# A helical minibinder against a bacterial SCP orthologue domain

The starting design was a 72-residue minibinder that laid two helices and an N-terminal loop against its target, a bacterial SCP orthologue domain-containing protein. All structures and binding effects described here were computed rather than measured.

Target sequence: MQGRTALAGWVGGDRERSTVATAVRYSLEELGLVAPGRSVEVRVPPYGAVQVIAGQVHRRGTPPNVVEMSADTWLALVVGELGWDEALSSGSVSASGGRSDLTPYLPLMRSPR

Starting binder sequence: MAFFDEEEFRKQYKFFLKMIRASIEDLEENPPSSEEDLRERLEDVRYVIKTQLKIFSRFLEELIEEALEELQ

Predicted starting complex, target first:
């Protein structure tokens, strides 16, 4: 299944596991292309994770920058149905470290809804 | 002082295991509906394994490099 097709299907309400898995993998890889680097890790269990954004990697005394969320939360951020600040304030995203703001890179693919 | 960051190592190791376990448990809890679905699900598990090994390996290399720098 092509990643763009899976993401469009998800926007249209398709919640089949193969659609969700493909959409998450595709969008995490797209984030890695748009924001290359290893300073922030974005985790979407059980489907995948990616390291992104230029900057300092882990060193002793400096906790790594990690964000973790569900597939539904991630895909909603990807298509612009959910804002980053809203996701953080609602507890939909778990963020740690000094720099983990994905706002400059979201949405990755604007949904025309 | 320890030569490498054991606390961070344990956190990354636990997350690595969590991701591998979660992908397998997902397959068990949501059984494939067809042979085609099974093939796709196995490729998804392979993807998770491959990417998690890459992330964990990079972390270990950085941890070791930091420790080696401290020995100079």
């Amino acid at each position: 299944m092509q990643g763009r097709t899976a993401l469009a299907g998800w926007v249209g309400g398709d919640r089949e596991r193969s659609t969700v898995a493909t959409a998450v993998r595709y969008s995490l890889e797209e984030l890695g292309l748009v924001a290359p680097g290893r300073s922030v890790e974005v985790r979407v269990p059980p489907y995948g994770a990616v390291q992104v954004i230029a900057g300092q990697v882990h060193r002793r005394g400096t906790p790594p920058n990690v964000v973790e969320m569900s597939a539904d939360t991630w895909l909603a951020l990807v298509v612009g149905e959910l804002g980053w600040d809203e996701a953080l304030s609602s507890g939909s995203v778990s963020a740690s470290g000094g720099r983990s703001d994905l706002t400059p890179y979201l949405p990755l693919m604007r949904s025309p809804r | 002082m320890a030569f490498f960051d054991e606390e961070e190592f344990r956190k990354q190791y636990k997350f690595f295991l969590k991701m591998i376990r979660a992908s397998i448990e997902d397959l068990e809890e949501n059984p494939p509906s067809s042979e085609e679905d099974l093939r796709e699900r196995l490729e998804d598990v392979r993807y998770v394994i491959k990417t998690q090994l890459k992330i964990f390996s990079r972390f270990l290399e950085e941890l070791i490099e930091e420790a080696l720098e401290e020995l100079q």

On the binder's first helix, Phe15 rested against target Arg43, Met19 covered target Pro45, Pro46 and Gly48, and Asp26 paired with target Arg17. On the second, Tyr47 met target Arg25 and Glu29, and Ile55 lay on a target strand. Further along, binder glutamates formed salt bridges with target Arg38 and Arg59, while the N-terminal loop reached target His58 and Arg60.

## 1. Ile55Pro

Ile55Pro, in the second helix, was predicted to diminish binding severely. Isoleucine had packed against target Ala49 and Gln51, whereas the variant could not be placed reliably. Proline lacks a backbone amide hydrogen and probably disturbed the helix as well as the packing. The starting design was retained.

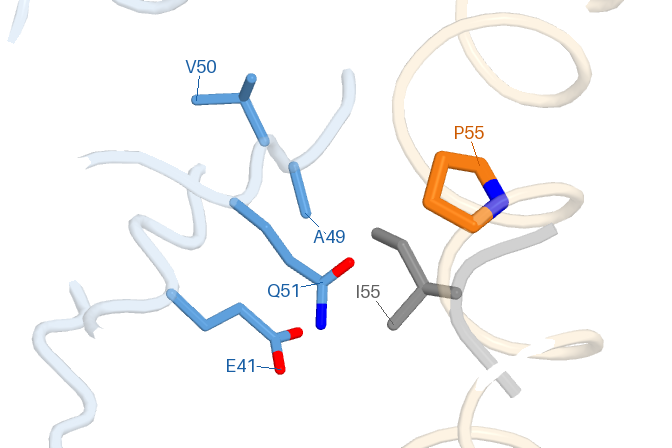
Ile55Pro overlaid on the earlier pose, with the old side chain gray, the new one orange, and target Glu41, Ala49, Val50 and Gln51 blue. The close-ups each come from a single predicted structure, whose polar contacts are dashed; the description keeps to bonds found in a majority of the models.

## 2. Glu35Met

Glu35Met, early in the second helix, was predicted to be neutral and was not kept. Neither side chain made lasting contact with the target, which probably explains why the charge mattered little.

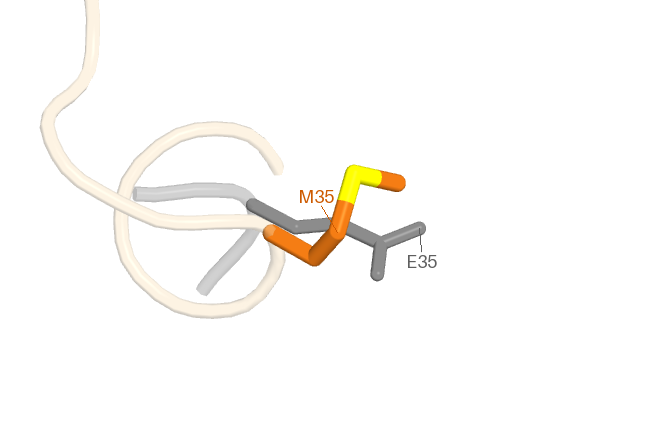
Glu35Met, with no target residue near enough to draw.

## 3. Glu40Gln

Predicted affinity held about level with Glu40Gln, also in the second helix. Glutamate had only grazed target Met1, Ser18 and Thr22, and glutamine similarly brushed target Thr22 and Arg25. This peripheral replacement was set aside.

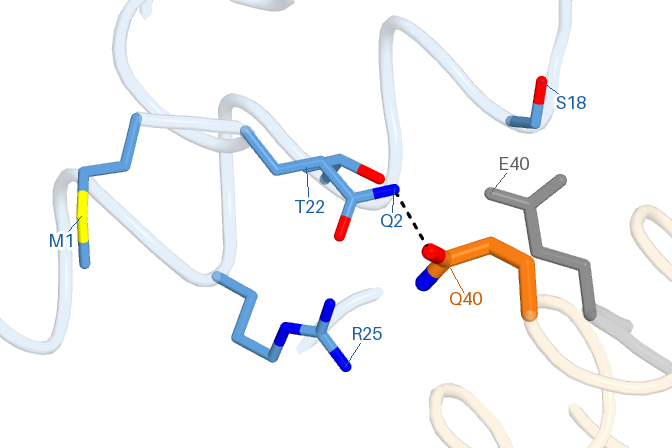
Glu40Gln with target Met1, Gln2, Ser18, Thr22 and Arg25.

## 4. Arg21Glu/Ala22Glu

The first-helix pair Arg21Glu/Ala22Glu was predicted to be deleterious and was dropped. Binder position 21 had no stable partner before or after. Ala22 had sat against target Pro46, but glutamate only skimmed target Pro45 and Pro46, and binder Phe4 lost its backbone hydrogen bond to target Arg60. A carboxylate may suit these nonpolar rings poorly, although the two replacements were not separated.

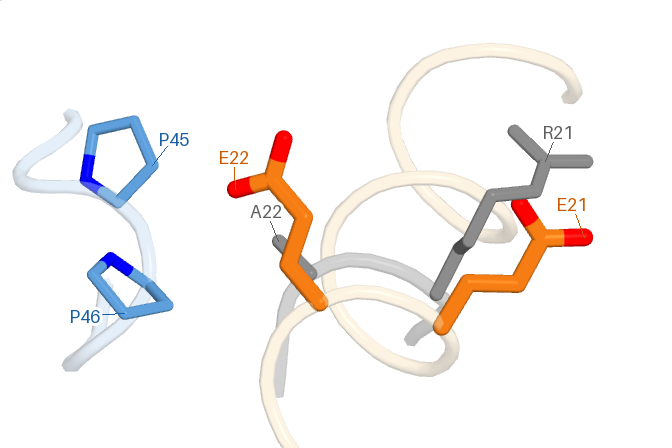
Arg21Glu/Ala22Glu with target Pro45 and Pro46.

## 5. Arg58Ile

Predicted affinity fell with Arg58Ile in the second helix. Arginine had hydrogen-bonded to target Gln51 and lain against target Arg38, despite their like charges. The variant had no dependable pose and was discarded. Removing the positive charge was apparently not enough when a hydrophobic group took its place among polar neighbours.

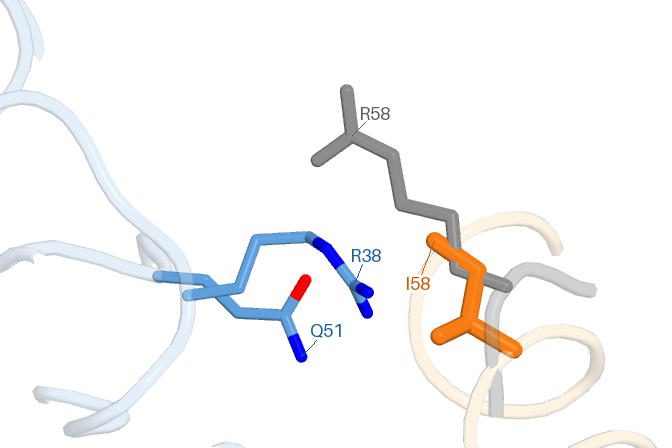
Arg58Ile with target Arg38 and Gln51.

## 6. Asp5Ser

Asp5Ser, in the N-terminal loop, was predicted to diminish binding and was not adopted. Aspartate had hydrogen-bonded to target His58. The shorter, uncharged serine may have been a poorer partner, but the variant's placement was too uncertain to tell.

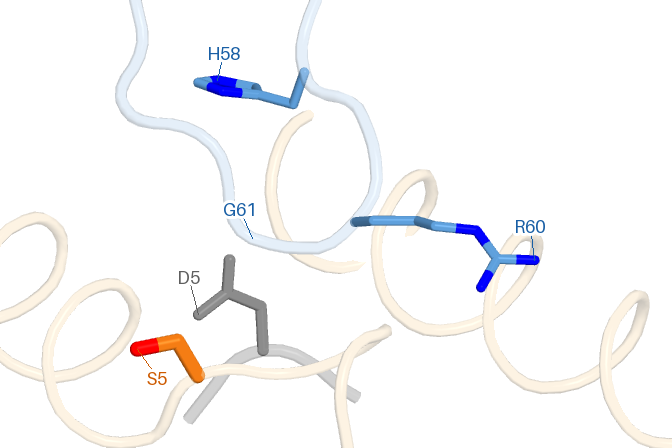
Asp5Ser with target His58, Arg60 and Gly61.

## 7. Gln52Lys/Phe59Tyr

With Gln52Lys/Phe59Tyr in the second helix, predicted affinity fell steeply. The original residues had only lightly touched target Ala49 and His58, respectively, and the variant gave no reliable pose. Such marginal contacts did not explain the loss, and neither replacement could be singled out. The starting design remained the best design so far.

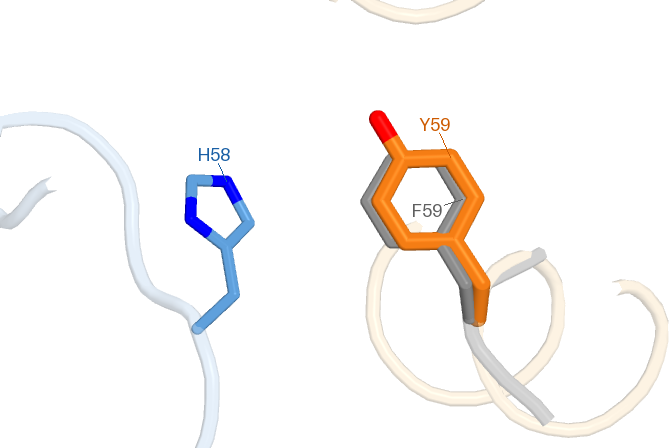
Phe59Tyr overlaid on the earlier pose, with target His58.

## 8. Arg58Asp/Glu62Asp

Arg58Asp/Glu62Asp, on neighbouring turns of the second helix, was predicted to boost binding. Binder Asp62 preserved glutamate's salt bridge to target Arg38 and its packing against target Val57. Asp58 gave up the hydrogen bond to target Gln51 and made only glancing contacts, but it no longer presented a positive charge to target Arg38. Relief of that repulsion was a plausible cause, though the gain belonged to the pair. Both replacements were carried forward.

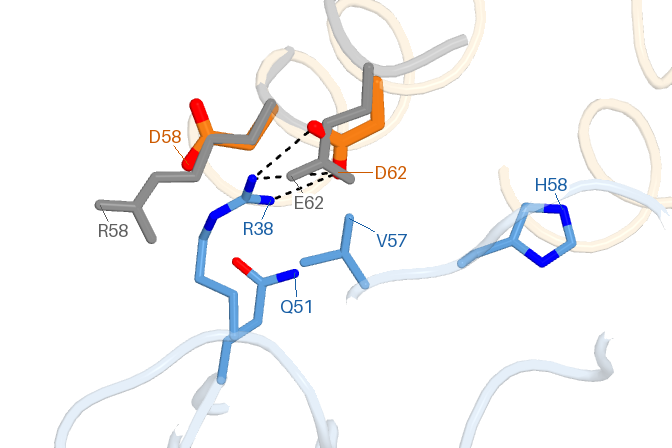
Arg58Asp/Glu62Asp with target Arg38, Gln51, Val57 and His58.

## 9. Thr51Lys

Against the new best design so far, Thr51Lys in the second helix was predicted to be neutral. Threonine had no consistent partner, while lysine formed a salt bridge with target Glu29 and leaned on target Ala49. The cost of desolvating and ordering a flexible side chain may have offset these contacts. Threonine stayed.

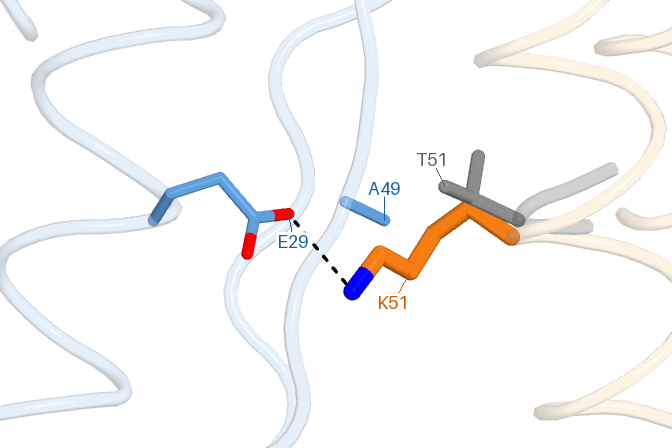
Thr51Lys with target Glu29 and Ala49.

## 10. Asp5Thr/Ser23Tyr

This round combined loop and first-helix replacements, Asp5Thr/Ser23Tyr, and predicted affinity fell. Threonine lost the hydrogen bond to target His58, while tyrosine, like serine, scarcely reached target Pro46. Binder Glu8 left target His58 and Pro64 for the backbone of target Gly61, and binder Gln12 lost a hydrogen bond to target Arg43. A disturbed loop was one possible cause, but tyrosine could not be excluded. Neither replacement was kept.

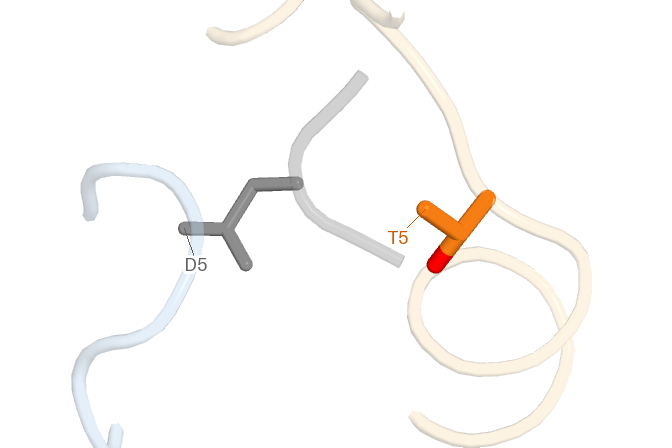
Asp5Thr, with the old binder overlaid on the new pose and no target residue near enough to draw.

## 11. Tyr47Trp

Tyr47Trp, in the binder's second helix, was predicted to be beneficial and was carried forward. Tryptophan maintained the packing against target Arg25 and the hydrogen bond to target Glu29, and added packing against target Glu29 and Gly48. Its indole probably helped by offering a broader surface while still supplying a hydrogen-bond donor. Elsewhere, binder Asp58 gained a salt bridge to target Arg38, and binder Asp62 slipped off target Val57.

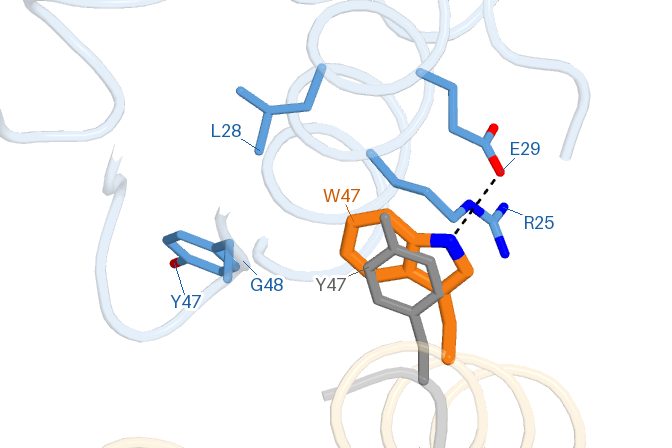
Binder Tyr47Trp with target Arg25, Leu28, Glu29, Tyr47 and Gly48.

## 12. Asp62Pro

Asp62Pro in the second helix lowered predicted affinity and was rejected. Proline touched target Val57 but forfeited the salt bridge to target Arg38. Other contacts came and went, with the bond from binder Asp5 to target His58 among the losses. Both the missing charge and helix strain may have contributed.

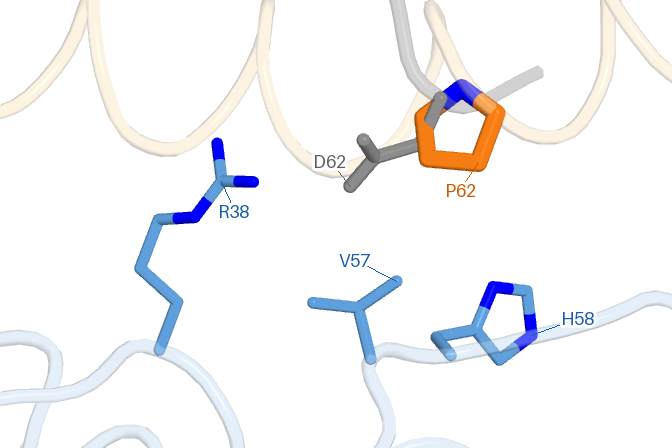
Asp62Pro with target Arg38, Val57 and His58.

## 13. Asp44Trp

Asp44Trp, in the second helix, was predicted to be deleterious. Tryptophan packed against target Ala21 and Tyr47 and hydrogen-bonded to the latter's backbone, but aspartate's salt bridge to target Arg17 disappeared. Binder Asp5 and Glu69 also lost their links to target His58 and Arg59. The added surface apparently did not repay these losses, and aspartate was retained.

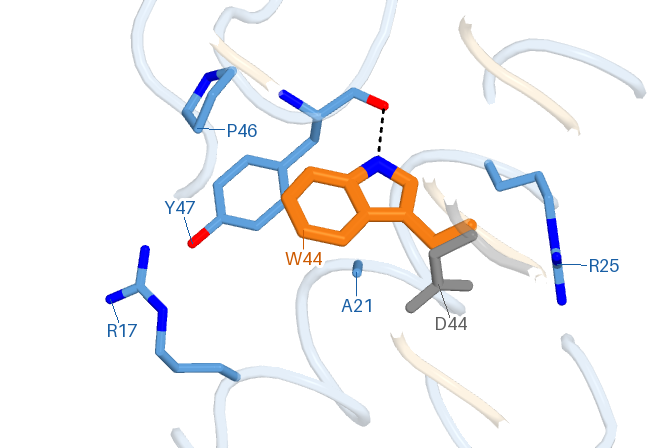
Asp44Trp with target Arg17, Ala21, Arg25, Pro46 and Tyr47.

## 14. Asp5Glu

The loop replacement Asp5Glu was predicted to diminish binding and was left behind. Glutamate kept the charge but lost the hydrogen bond to target His58 and found no other lasting partner. Binder Glu8 and Glu69 lost contacts too, although binder Trp47 reached target Leu28. Together with the serine and threonine variants, this suggested that aspartate's particular reach mattered here, and that charge alone was insufficient.

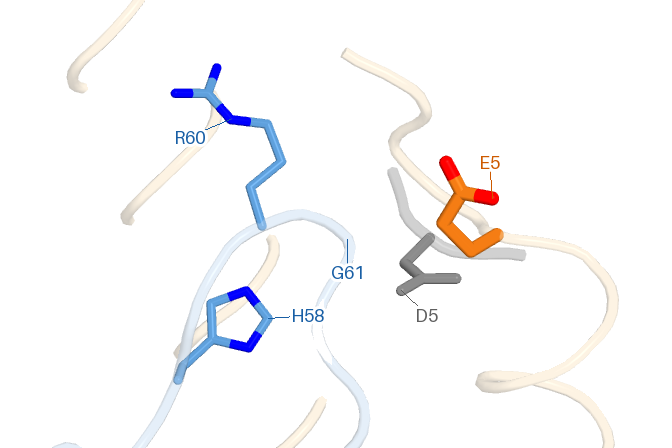
Asp5Glu with target His58, Arg60 and Gly61.

## 15. Phe15Arg

Predicted affinity rose with Phe15Arg in the first helix. Phenylalanine had simply rested on target Arg43. Arginine kept that packing, added a backbone hydrogen bond with the same residue, contacted target Val66 and hydrogen-bonded to target Ser96. Its long stem and polar tip seemed to suit this mixed strand surface despite the nearby positive charge. Packing by binder Met19 also shifted from target Pro46 to Arg43. The variant became the best design so far.

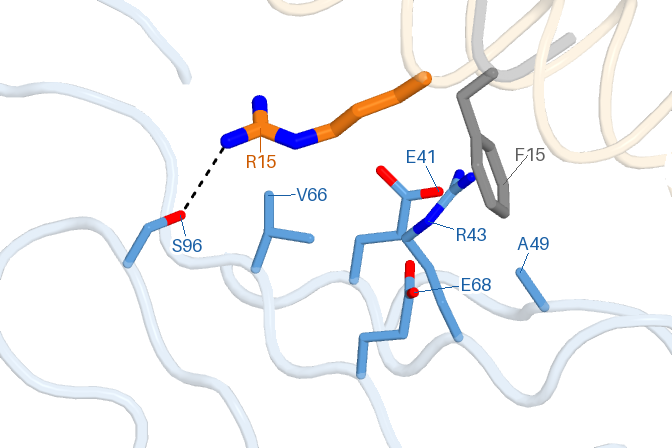
Phe15Arg with target Glu41, Arg43, Ala49, Val66, Glu68 and Ser96.

## 16. Asp26Ala/Phe59Leu

Asp26Ala/Phe59Leu, one replacement in each helix, was predicted to be deleterious and was not kept. Alanine still touched target Pro46 but could not pair with target Arg17. Leucine gave up phenylalanine's packing against target His58 and merely brushed target Arg38. Either loss could have mattered, as could the broken salt bridge between binder Glu69 and target Arg59.

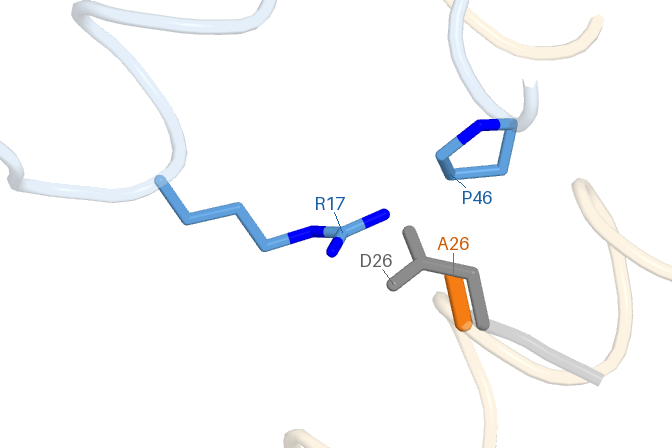
Asp26Ala with target Arg17 and Pro46.

## 17. Met19Glu

Met19Glu, in the first helix, was predicted to diminish binding greatly and was discarded. Methionine had fitted against target Arg43, Pro45 and Gly48. Glutamate instead formed a salt bridge with target Arg43 while approaching the like-charged target Glu68. Binder Arg15 lost its hydrogen bonds and its contact with target Val66. The new ion pair probably cost more in packing and repulsion than it returned.

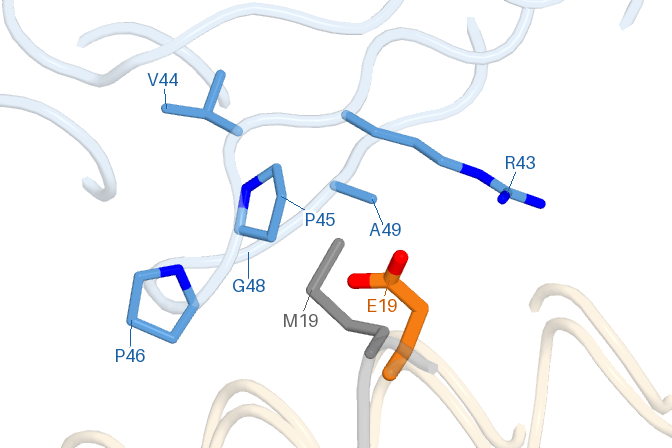
Met19Glu with target Arg43, Val44, Pro45, Pro46, Gly48 and Ala49.

## The final design and the target's preferences

The best design overall carried Phe15Arg/Tyr47Trp/Arg58Asp/Glu62Asp. Its interface was modelled with confidence, and its predicted binding was far better than that of the starting design.

Final binder sequence: MAFFDEEEFRKQYKRFLKMIRASIEDLEENPPSSEEDLRERLEDVRWVIKTQLKIFSDFLEDLIEEALEELQ

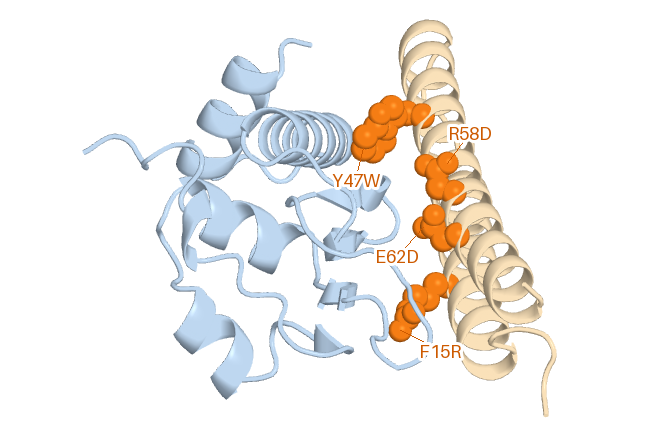
The final complex, with the target pale blue, the binder pale orange and the side chains that differ from the start as orange spheres.

The predictions favored a binder with a packed centre and acidic flanks. In the centre, they favored uncharged side chains at binder Met19, Ala22 and Ile55, a broad aromatic donor at Trp47 beside target Arg25 and Glu29, and a long hydrogen-bonding side chain at Arg15. On the flanks, binder Asp58 and Asp62 faced target Arg38, binder Asp26 and Asp44 served the region of target Arg17, and binder Glu66, Glu69 and Glu70 met target Arg59 and Arg60. At binder position 5, aspartate suited target His58 better than any alternative tried.

The predictions argued against proline in the second helix, acids facing the target's Pro45 and Pro46, and removing the acids that paired with target Arg17 or Arg38. A new salt bridge or a larger side chain did not by itself raise predicted affinity, particularly when established contacts were lost in exchange.